# Editing a Nanobody Against a Bacterial NUDIX Protein, Round by Round

The target is a NUDIX domain-containing protein from Eubacteriales; the NUDIX family is best known for enzymes that hydrolyze nucleoside diphosphates linked to other groups. The binder is a nanobody, a single antibody domain that meets its target through three loops, CDR1 to CDR3. Nothing here was measured at the bench: structures and binding outcomes alike are computed predictions. Residues are numbered sequentially along each chain.

Target sequence: MNRHFTVSIYVVNNNRVLLHKHKKAQILLPVGGHIELNELPEETAKREALEETGIEIELYDIDSLKDKNIDNEREKVLINPIHTIWGEIEKGHEHIDFVFYATSMTDELRPQEDESLNLRWYSEKELKEIKDHLLKDVYYMAQEAIELCRCKKK

Starting nanobody sequence: QVQLQESGGGLVQAGGSLRLSCAVSGSSLRDLTIDWYRQAPGKQRELVASLNIFGQTKYADSVKGRFTITRDNAKNTVYLQMNSLKPEDTAVYYCHAILLSRSFRHDFREYWGQGTQVTVSS

Structure prediction before any mutation:
């Protein structure tokens, strides 16, 4: 049994969410990737977003345990994912995906040369227009990310 | 495991037609993006047609209007209808499948068939 840990990141700017079209599968997905050896999930989220889009992100913190002053020299509170999903790509090959929402200060995309370049920002209206061509969880989480990040902005 | 078996290749005169089939086992077509690639002698393998899980299609410019990719979910089979064939279409045609982990960019599995020869004579 092979179980891998991954992140997915829905990046929001100006009430729009960033999705990319997977070059081979031709479906829309959030940015994301595998958690590397010795990487924290939030480090993976920031690294994958920067590599794939050129954007620095701020992760949305839905539960601010950091305000409880429980950090010490050897332990720090991390940002929780918004959702955690178990999945199986084929029998005996599993993923645990940590889903983060994030904001960015810019919408200017500068992906690294060897990354997939089919990136686009989608508004709530645009997501609804293409709903039948989105995976159900991608549709739900893309809309939720816009809503949550908009509320925080206020 | 996903397995792909092509059939329908052969020799045809220019202007003729062929239909390639790709029989899929080990997964439902509903979970796969299915492509046709071709490789002519001395050339790189090129994408010819693609059909994603939502039924959306994509074609190489060189075959638009002549080739059509379709699927039959009941038979778990994808077809490439090739009309108005030209000698330049001579190649080995490969069925290719992508099984994507759902909600993730990161992992997918690729599967290739063994290929079927299409030869278009003048």
């Amino acid at each position: 049994m092979n179980r891998h840990f991954t992140v997915s990141i829905y990046v929001v700017n100006n009430n729009r969410v960033l999705l990319h079209k997977h070059k081979k599968a031709q479906i829309l997905l959030p940015v994301g990737g595998h958690i590397e050896l010795n990487e924290l999930p939030e480090e993976t989220a920031k690294r994958e977003a920067l590599e794939e889009t050129g954007i620095e992100i701020e992760l949305y913190d839905i539960d601010s345990l950091k305000d409880k002053n429980i950090d010490n020299e050897r332990e720090k509170v991390l940002i929780n994912p918004i959702h955690t999903i178990w999945g199986e790509i084929e029998k005996g090959h599993e993923h645990i995906d940590f889903v983060f929402y994030a904001t960015s200060m810019t919408d200017e995309l500068r992906p690294q040369e060897d990354e997939s370049l089919n990136l686009r920002w989608y508004s709530e209206k645009e997501l609804k227009e293409i709903k039948d061509h989105l995976l159900k969880d991608v549709y739900y989480m893309a809309q939720e990310a816009i809503e949550l990040c908009r509320c925080k902005k206020k | 495991q996903v397995q792909l078996q092509e059939s329908g290749g052969g020799l045809v005169q220019a202007g003729g037609s062929l239909r390639l089939s790709c029989a899929v086992s080990g997964s439902s077509l509903r979970d796969l993006t299915i492509d046709w690639y071709r490789q002519a002698p001395g050339k790189q393998r090129e994408l010819v047609a693609s059909l994603n899980i939502f039924g959306q299609t994509k074609y190489a410019d060189s075959v638009k209007g002549r080739f059509t990719i379709t699927r039959d979910n009941a038979k778990n089979t994808v077809y490439l209808q090739m009309n108005s064939l030209k000698p330049e279409d001579t190649a080995v045609y490969y069925c290719h499948a992508i099984l994507l982990s759902r909600s993730f960019r990161h992992d997918f599995r690729e599967y290739w068939g063994q290929g079927t020869q299409v030869t278009v004579s003048s």

In its modelled pose, the starting design leaned mostly on CDR3. There, leucine 99 and leucine 100 lay against the target's Ile89 and Ile27, while arginine 105 formed salt bridges with the target's Glu52 and Glu115. Arginine 109 and glutamate 110 paired with the target's Glu90 and Lys24. From CDR2, phenylalanine 54 covered a largely greasy patch made by the target's Ile27, His133, Leu134 and Leu135. In CDR1, the side chain of threonine 33 hydrogen-bonded to the backbone of the target's Ala25. This design was the first template, the running best against which each round was compared.

1. It was phenylalanine 54 to valine, with phenylalanine 104 to leucine, that was evaluated in round 1, and the resulting binder was predicted to be about as tight a binder of the target as the template, which was kept. In CDR2, valine 54 still met the target's His133, Leu134 and Leu135 but lost Ile27, while neighboring isoleucine 53 gained Leu135. In CDR3, leucine 104 held the target's His95 and added Thr6 and His34. Arginine 105 and histidine 106 lost packing against His20 and His34, respectively. Valine is smaller than phenylalanine, so some loss of reach is unsurprising; the gains may have offset it.

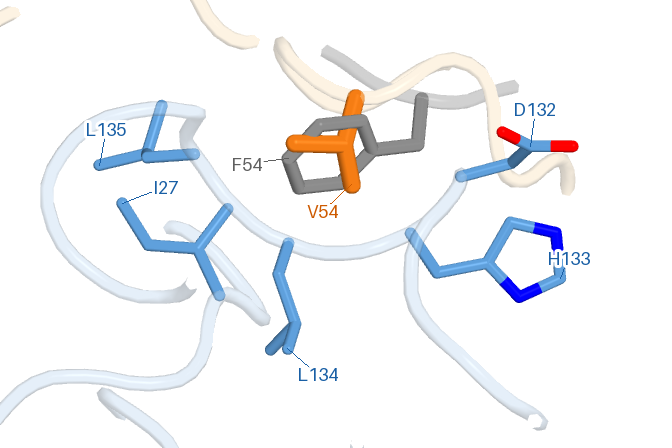
Phenylalanine 54 (gray) to valine (orange), beside the target's Ile27, His133, Leu134 and Leu135 (blue). Each close-up shows one of several predicted models, with close polar atoms joined by dashes; the text follows the consensus of the predictions, so the two can differ.

2. The binder bearing phenylalanine 54 to proline, phenylalanine 108 to tyrosine and arginine 109 to tryptophan was predicted to engage the target about as tightly as the template did, so the template again stood. Proline 54 kept all four of phenylalanine's contacts. Tyrosine 108, in CDR3, stayed on the target's His22 and added Lys24. Tryptophan 109 kept its packing on the target's Ile89 and His93 but gave up Glu90, including the salt bridge, since it carries no charge. Its large aromatic surface may have compensated, though the three edits cannot be separated.

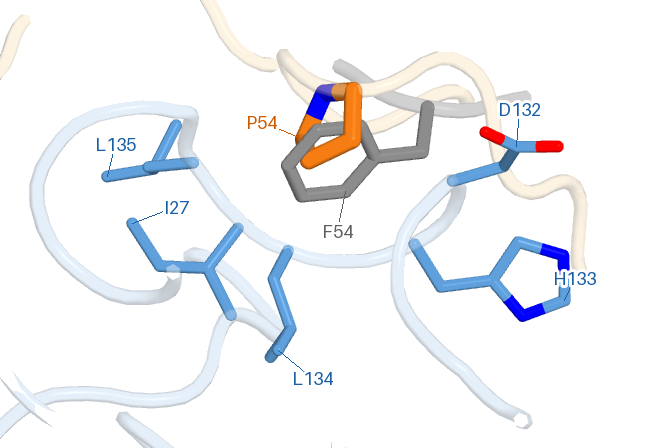
Phenylalanine 54 to proline, beside the target's Ile27, His133, Leu134 and Leu135.

3. Note on threonine 33 to arginine, phenylalanine 104 to tryptophan and arginine 105 to glutamate: binding was predicted to go down, and the template was unchanged. The model did not settle on a trustworthy pose, so the new contacts are unknown. In the template, arginine 105 formed salt bridges with the target's Glu52 and Glu115 and hydrogen-bonded to the backbone of Gly32. Placing a negative glutamate near those acids probably invited repulsion. The other two edits, which put larger side chains near the target's Ala25 and His95, may have contributed as well.

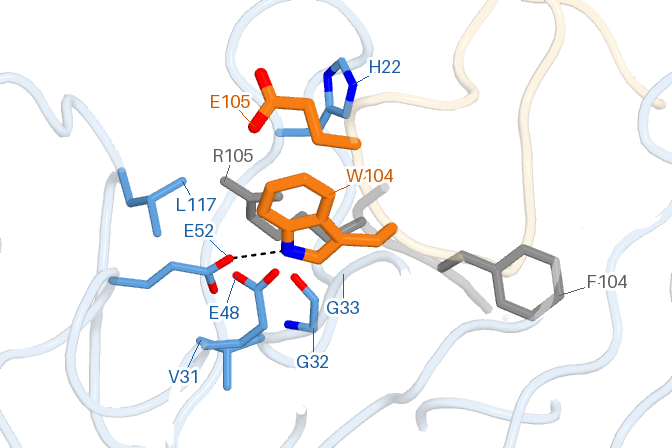
Arginine 105 to glutamate and phenylalanine 104 to tryptophan, near the target's His22, Gly32, Gly33, Glu52 and Leu117.

4. It was serine 103 to tyrosine, alone, that was evaluated next, and the resulting binder was predicted to be about as tight as the template, which was retained. Serine 103, in CDR3, had made a hydrogen bond from its backbone to the target's Ser8. Tyrosine 103 lost that bond and rested on the target's Asp97 instead. Nearby, arginine 105 lost its packing on His20 and Glu52 and its salt bridge with Glu52. Why such losses cost so little is not clear from the contacts.

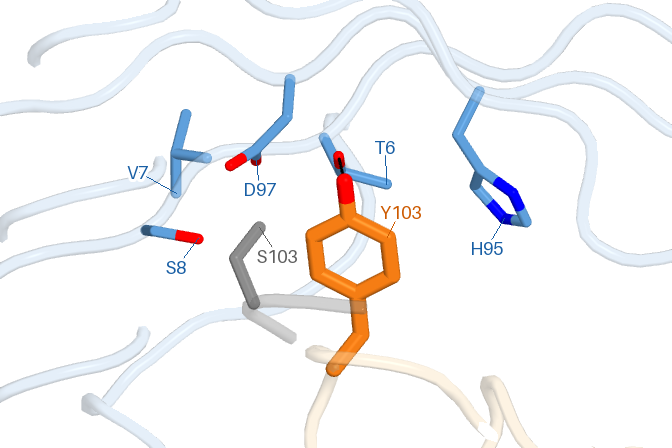
Serine 103 to tyrosine, with the old binder laid onto the new pose, near the target's Ser8, His95 and Asp97.

5. The binder bearing phenylalanine 54 to tyrosine and leucine 99 to histidine was predicted to engage the target far less tightly than the template did, and neither edit was carried forward. No reliable pose emerged. Before the change, phenylalanine 54 covered the target's Ile27, His133, Leu134 and Leu135, and leucine 99 lay on Ile89. Both replacements are more polar than the residues they displaced, which may suit these largely nonpolar surroundings poorly. How much each contributed cannot be told.

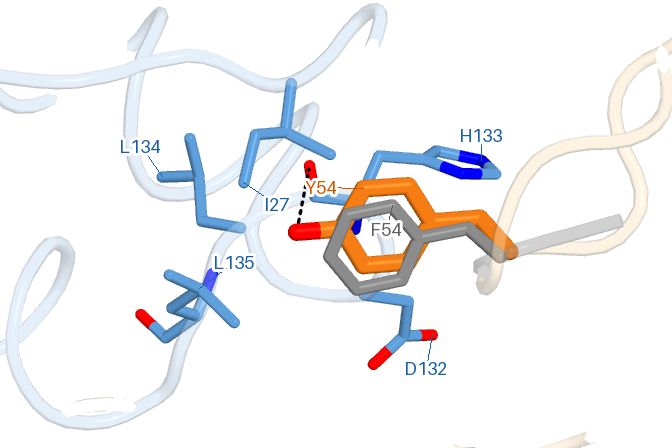
Phenylalanine 54 to tyrosine, beside the target's Ile27, His133, Leu134 and Leu135.

6. Note on phenylalanine 54 to tryptophan, leucine 100 to phenylalanine and glutamate 110 to aspartate: binding was predicted to go down, and the template held. Again the modelled pose was too uncertain to read. The template's leucine 100 sat on the target's Ile27, and its glutamate 110 formed a salt bridge with Lys24. Tryptophan and phenylalanine are both bulkier than what they replaced and may have crowded the site; aspartate keeps the charge on a shorter arm. The blame cannot be divided.

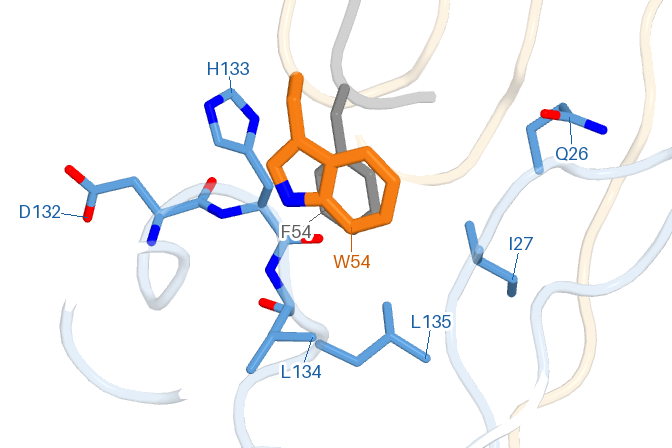
Phenylalanine 54 to tryptophan, beside the target's Gln26, Ile27, His133, Leu134 and Leu135.

7. It was phenylalanine 104 to valine, with phenylalanine 108 to tyrosine, that was evaluated in round 7, and the resulting binder was predicted to be tighter than the template; both edits were carried forward. Valine 104 kept phenylalanine's contact with the target's His95. Tyrosine 108 stayed on His22 and reached Lys24, while histidine 106 lost His34. Tyrosine's mix of ring and hydroxyl may suit this polar, charged corner better than plain phenylalanine, but the pair was tested together.

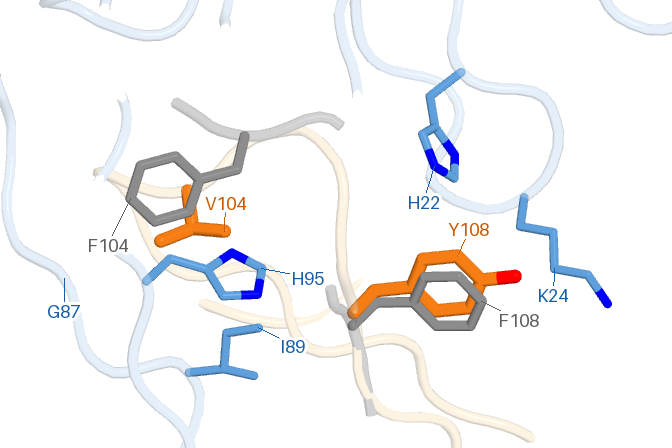
Phenylalanine 104 to valine and phenylalanine 108 to tyrosine, with the old binder laid onto the new pose, near the target's His22, Lys24 and His95.

8. The binder bearing isoleucine 98 to valine was predicted to engage the target more tightly than the template did, and it became the new template. The residue sits in CDR3, where both the old and the new side chain packed against the target's Lys24 and Ala25. As the only edit, it earns the predicted gain by itself, yet the unchanged contacts do not explain it.

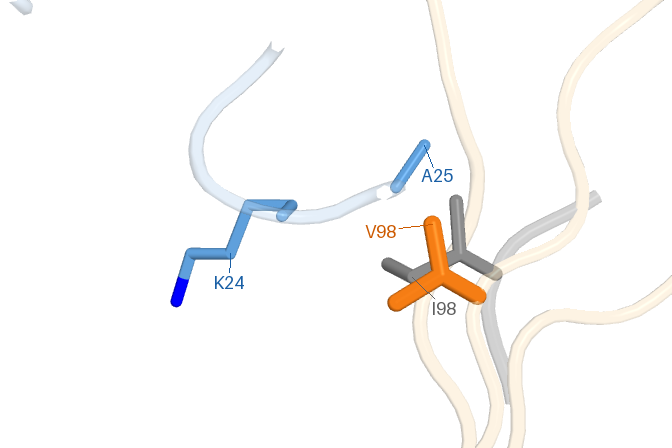
Isoleucine 98 to valine, against the target's Lys24 and Ala25.

9. Note on tyrosine 108 to leucine: binding was predicted to go down, and tyrosine was kept. Leucine 108 still touched the target's His22 and Lys24. Elsewhere, asparagine 52 lost its packing on Ile27, and serine 101 lost Ile89. Leucine has neither an aromatic ring nor a hydroxyl, so it was probably a poorer partner for a histidine and a lysine, even with the same neighbors.

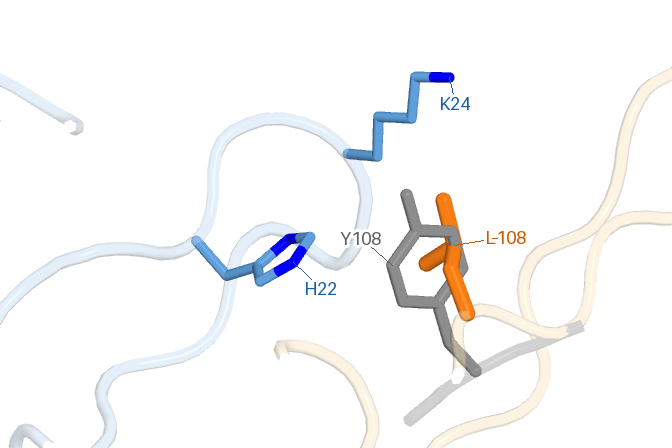
Tyrosine 108 to leucine, against the target's His22 and Lys24.

10. It was valine 98 to threonine, leucine 100 to methionine, arginine 109 to asparagine and glutamate 110 to aspartate that was evaluated together, and the resulting binder was predicted to be far looser than the template, which was kept. Threonine 98 lost the target's Ala25, and methionine 100 exchanged Leu29 for His22. Aspartate 110 kept its salt bridge with Lys24 but not the packing. Asparagine 109 kept a hydrogen bond to Glu90 but lost the salt bridge and all contact with His93. Loss of arginine's charge is a likely contributor, though round 2 lost the same bridge at no clear cost.

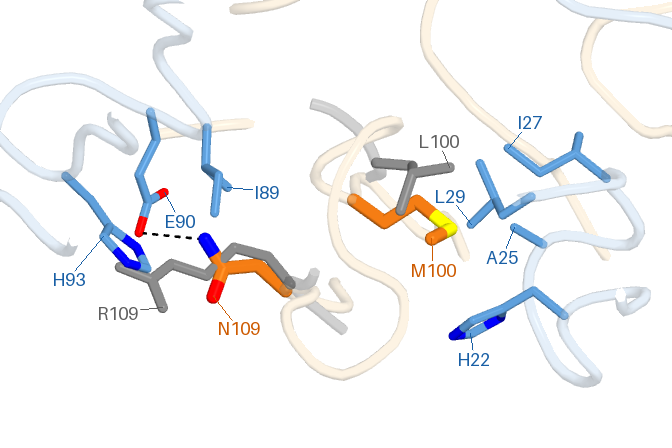
Leucine 100 to methionine and arginine 109 to asparagine, near the target's His22, Ala25, Ile27, Glu90 and His93.

11. The binder bearing arginine 102 to leucine and tyrosine 108 to proline was predicted to engage the target less tightly than the template did, so neither edit was kept. Arginine 102 had only grazed the target's Leu135 and Asp137; leucine 102 packed against Asp137. Proline 108 held His22 but let go of Lys24. Serine 103 gained a backbone hydrogen bond to His95, while serine 101 lost Ile89. As with leucine in round 9, proline lacks tyrosine's ring and hydroxyl, a plausible part of the cost.

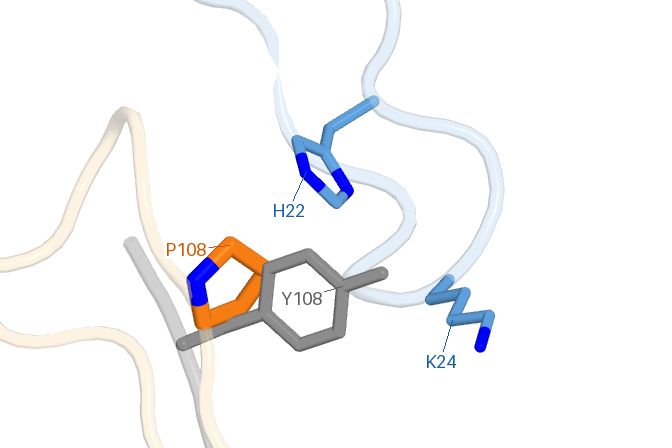
Tyrosine 108 to proline, against the target's His22 and Lys24.

12. Note on serine 101 to leucine, arginine 102 to glycine, serine 103 to tyrosine and arginine 105 to glutamate: binding was predicted to go up, and all four were carried forward. The pose shifted. Leucine 101 covered the target's Ile89 and Glu90. Tyrosine 103 now packed among Leu29, Pro30, Leu135, Asp137 and Val138 and hydrogen-bonded to Asp137. Glutamate 105 lay on His22 and Leu117, with a backbone hydrogen bond to His22; glycine 102 made only slight contact. Arginine 109 and tyrosine 111 each lost a hydrogen bond. Tyrosine can serve greasy and polar neighbors at once, which may have helped, but the credit is shared.

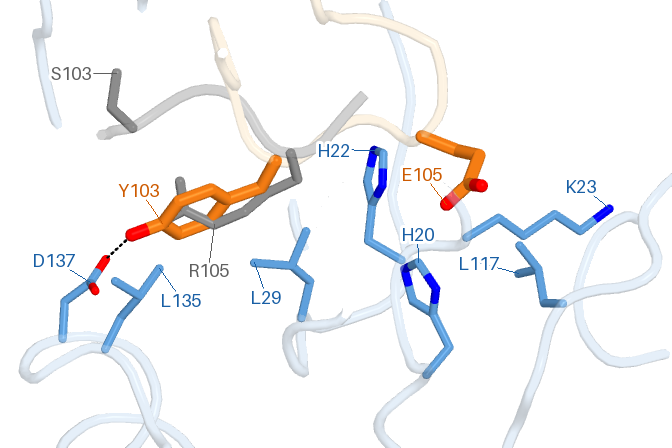
Serine 103 to tyrosine and arginine 105 to glutamate, with the old binder laid onto the new pose, near the target's His22, Leu117, Leu135 and Asp137.

13. It was serine 50 to asparagine, leucine 100 to threonine and leucine 101 to phenylalanine that was evaluated in round 13, and the resulting binder was predicted to be far looser than the template, which stayed in place. Asparagine 50, in CDR2, made only glancing contact with the target's Lys24 and Gln26. Threonine 100 lost His22 and merely brushed Ala25 and Ile27, where leucine had packed firmly. Phenylalanine 101 kept Ile89 but lost Glu90. Threonine is smaller and more polar than leucine, so weaker nonpolar packing probably contributed.

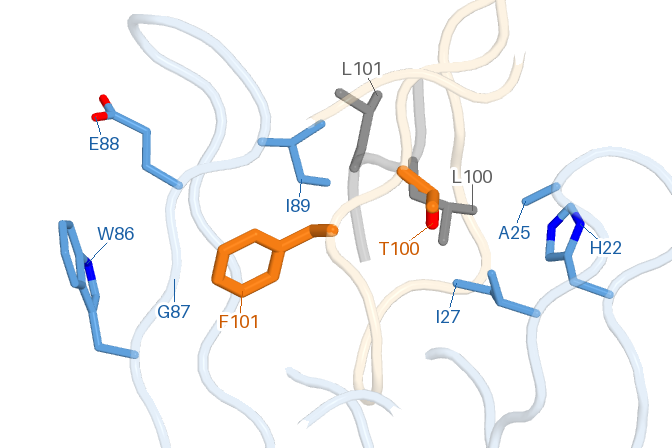
Leucine 101 to phenylalanine and leucine 100 to threonine, near the target's His22, Ala25, Ile27 and Ile89.

14. The binder bearing leucine 29 to valine, serine 50 to leucine and histidine 106 to lysine was predicted to engage the target more tightly than the template did, and all three edits were carried forward. Binder positions 29, in CDR1, and 106, in CDR3, had no lasting target contact before or after. Leucine 50 packed against the target's Gln26, which serine had only skimmed. Tyrosine 103 exchanged the target's Leu29, Pro30 and Leu135 for Ile85 and Asp97, and glutamate 105 gained His20. Leucine's larger surface may have helped, but no edit was isolated.

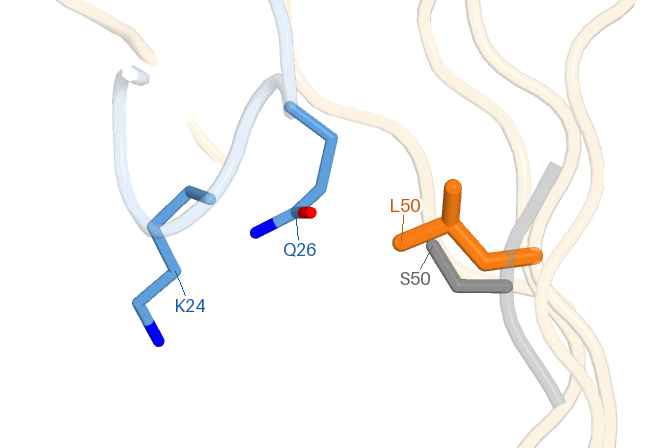
Serine 50 to leucine, near the target's Lys24 and Gln26.

15. Note on isoleucine 53 to valine, tyrosine 103 to phenylalanine and arginine 109 to isoleucine: binding was predicted to go down, and the template was left alone. Valine 53 only brushed the target's Ile27. Phenylalanine 103 kept Asp137 and Val138 and picked up Pro30, but lost Ile85, Asp97 and the hydrogen bond to Asp137. Isoleucine 109 gave up the salt bridge with Glu90. Phenylalanine has no hydroxyl and isoleucine no charge, so both lost polar partners; their separate costs are unknown.

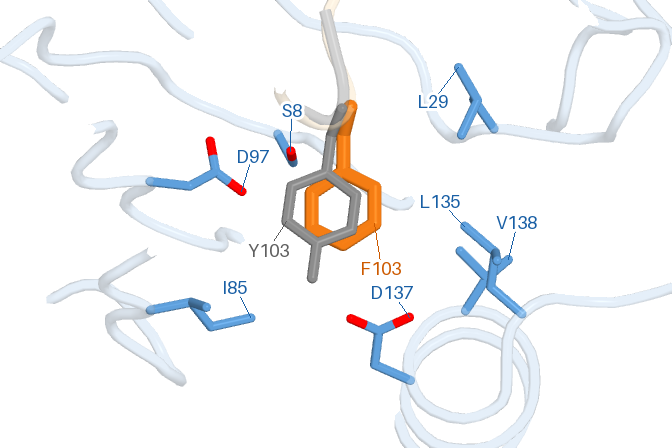
Tyrosine 103 to phenylalanine, near the target's Ile85, Asp97, Asp137 and Val138.

The best design overall was therefore the template set in round 14, predicted to bind far more tightly than the starting nanobody.

Final nanobody sequence: QVQLQESGGGLVQAGGSLRLSCAVSGSSVRDLTIDWYRQAPGKQRELVALLNIFGQTKYADSVKGRFTITRDNAKNTVYLQMNSLKPEDTAVYYCHAVLLLGYVEKDYREYWGQGTQVTVSS

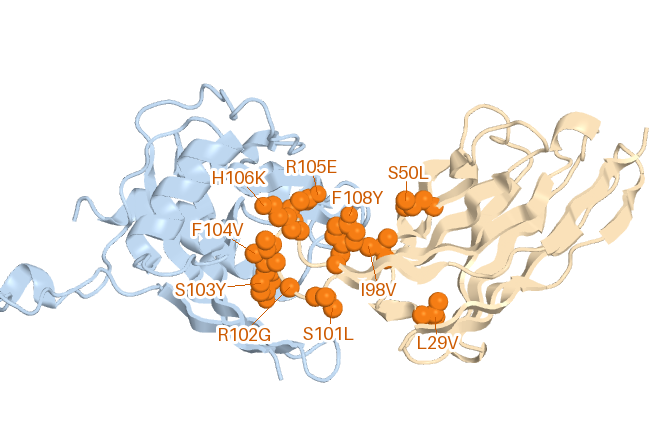
The whole final complex, target in pale blue and binder in pale orange, with side chains that differ from the start shown as orange spheres.

What does this target want from a binder? The predictions favor a nonpolar core: leucines at 99, 100 and 101 and isoleucine at 53, set against the target's Ile27 and Ile89. Every set that altered 99, 100 or 53 fell, though none isolated those positions. At 54, a nonpolar side chain suits the patch around Ile27, Leu134 and Leu135. Valine and proline held level there, while tyrosine and tryptophan appeared only in sets that fell.

The firmest lessons come from single edits: valine is favored over isoleucine at 98, and tyrosine over leucine at 108, beside His22 and Lys24. Tyrosine at 103 looks useful where it can reach Asp137, but it gained nothing in the original pose. Glutamate at 105 likewise belonged to a losing set in the first pose and a winning one in the shifted pose, so it is best judged in context. Leucine at 50 is promising but unproven alone.

Charge should be matched: arginine 109 faces Glu90, and glutamate 110 faces Lys24. Neutral replacements at 109 fell in two sets and held level in one, with tryptophan. Shortening 110 to aspartate occurred only in losing sets. Threonine 33, asparagine 52 and glutamine 56 supply hydrogen bonds at the edge; the last two were never edited, so keeping them is the cautious choice. The predictions advise against polar swaps in the nonpolar core, and against giving up several established contacts at once.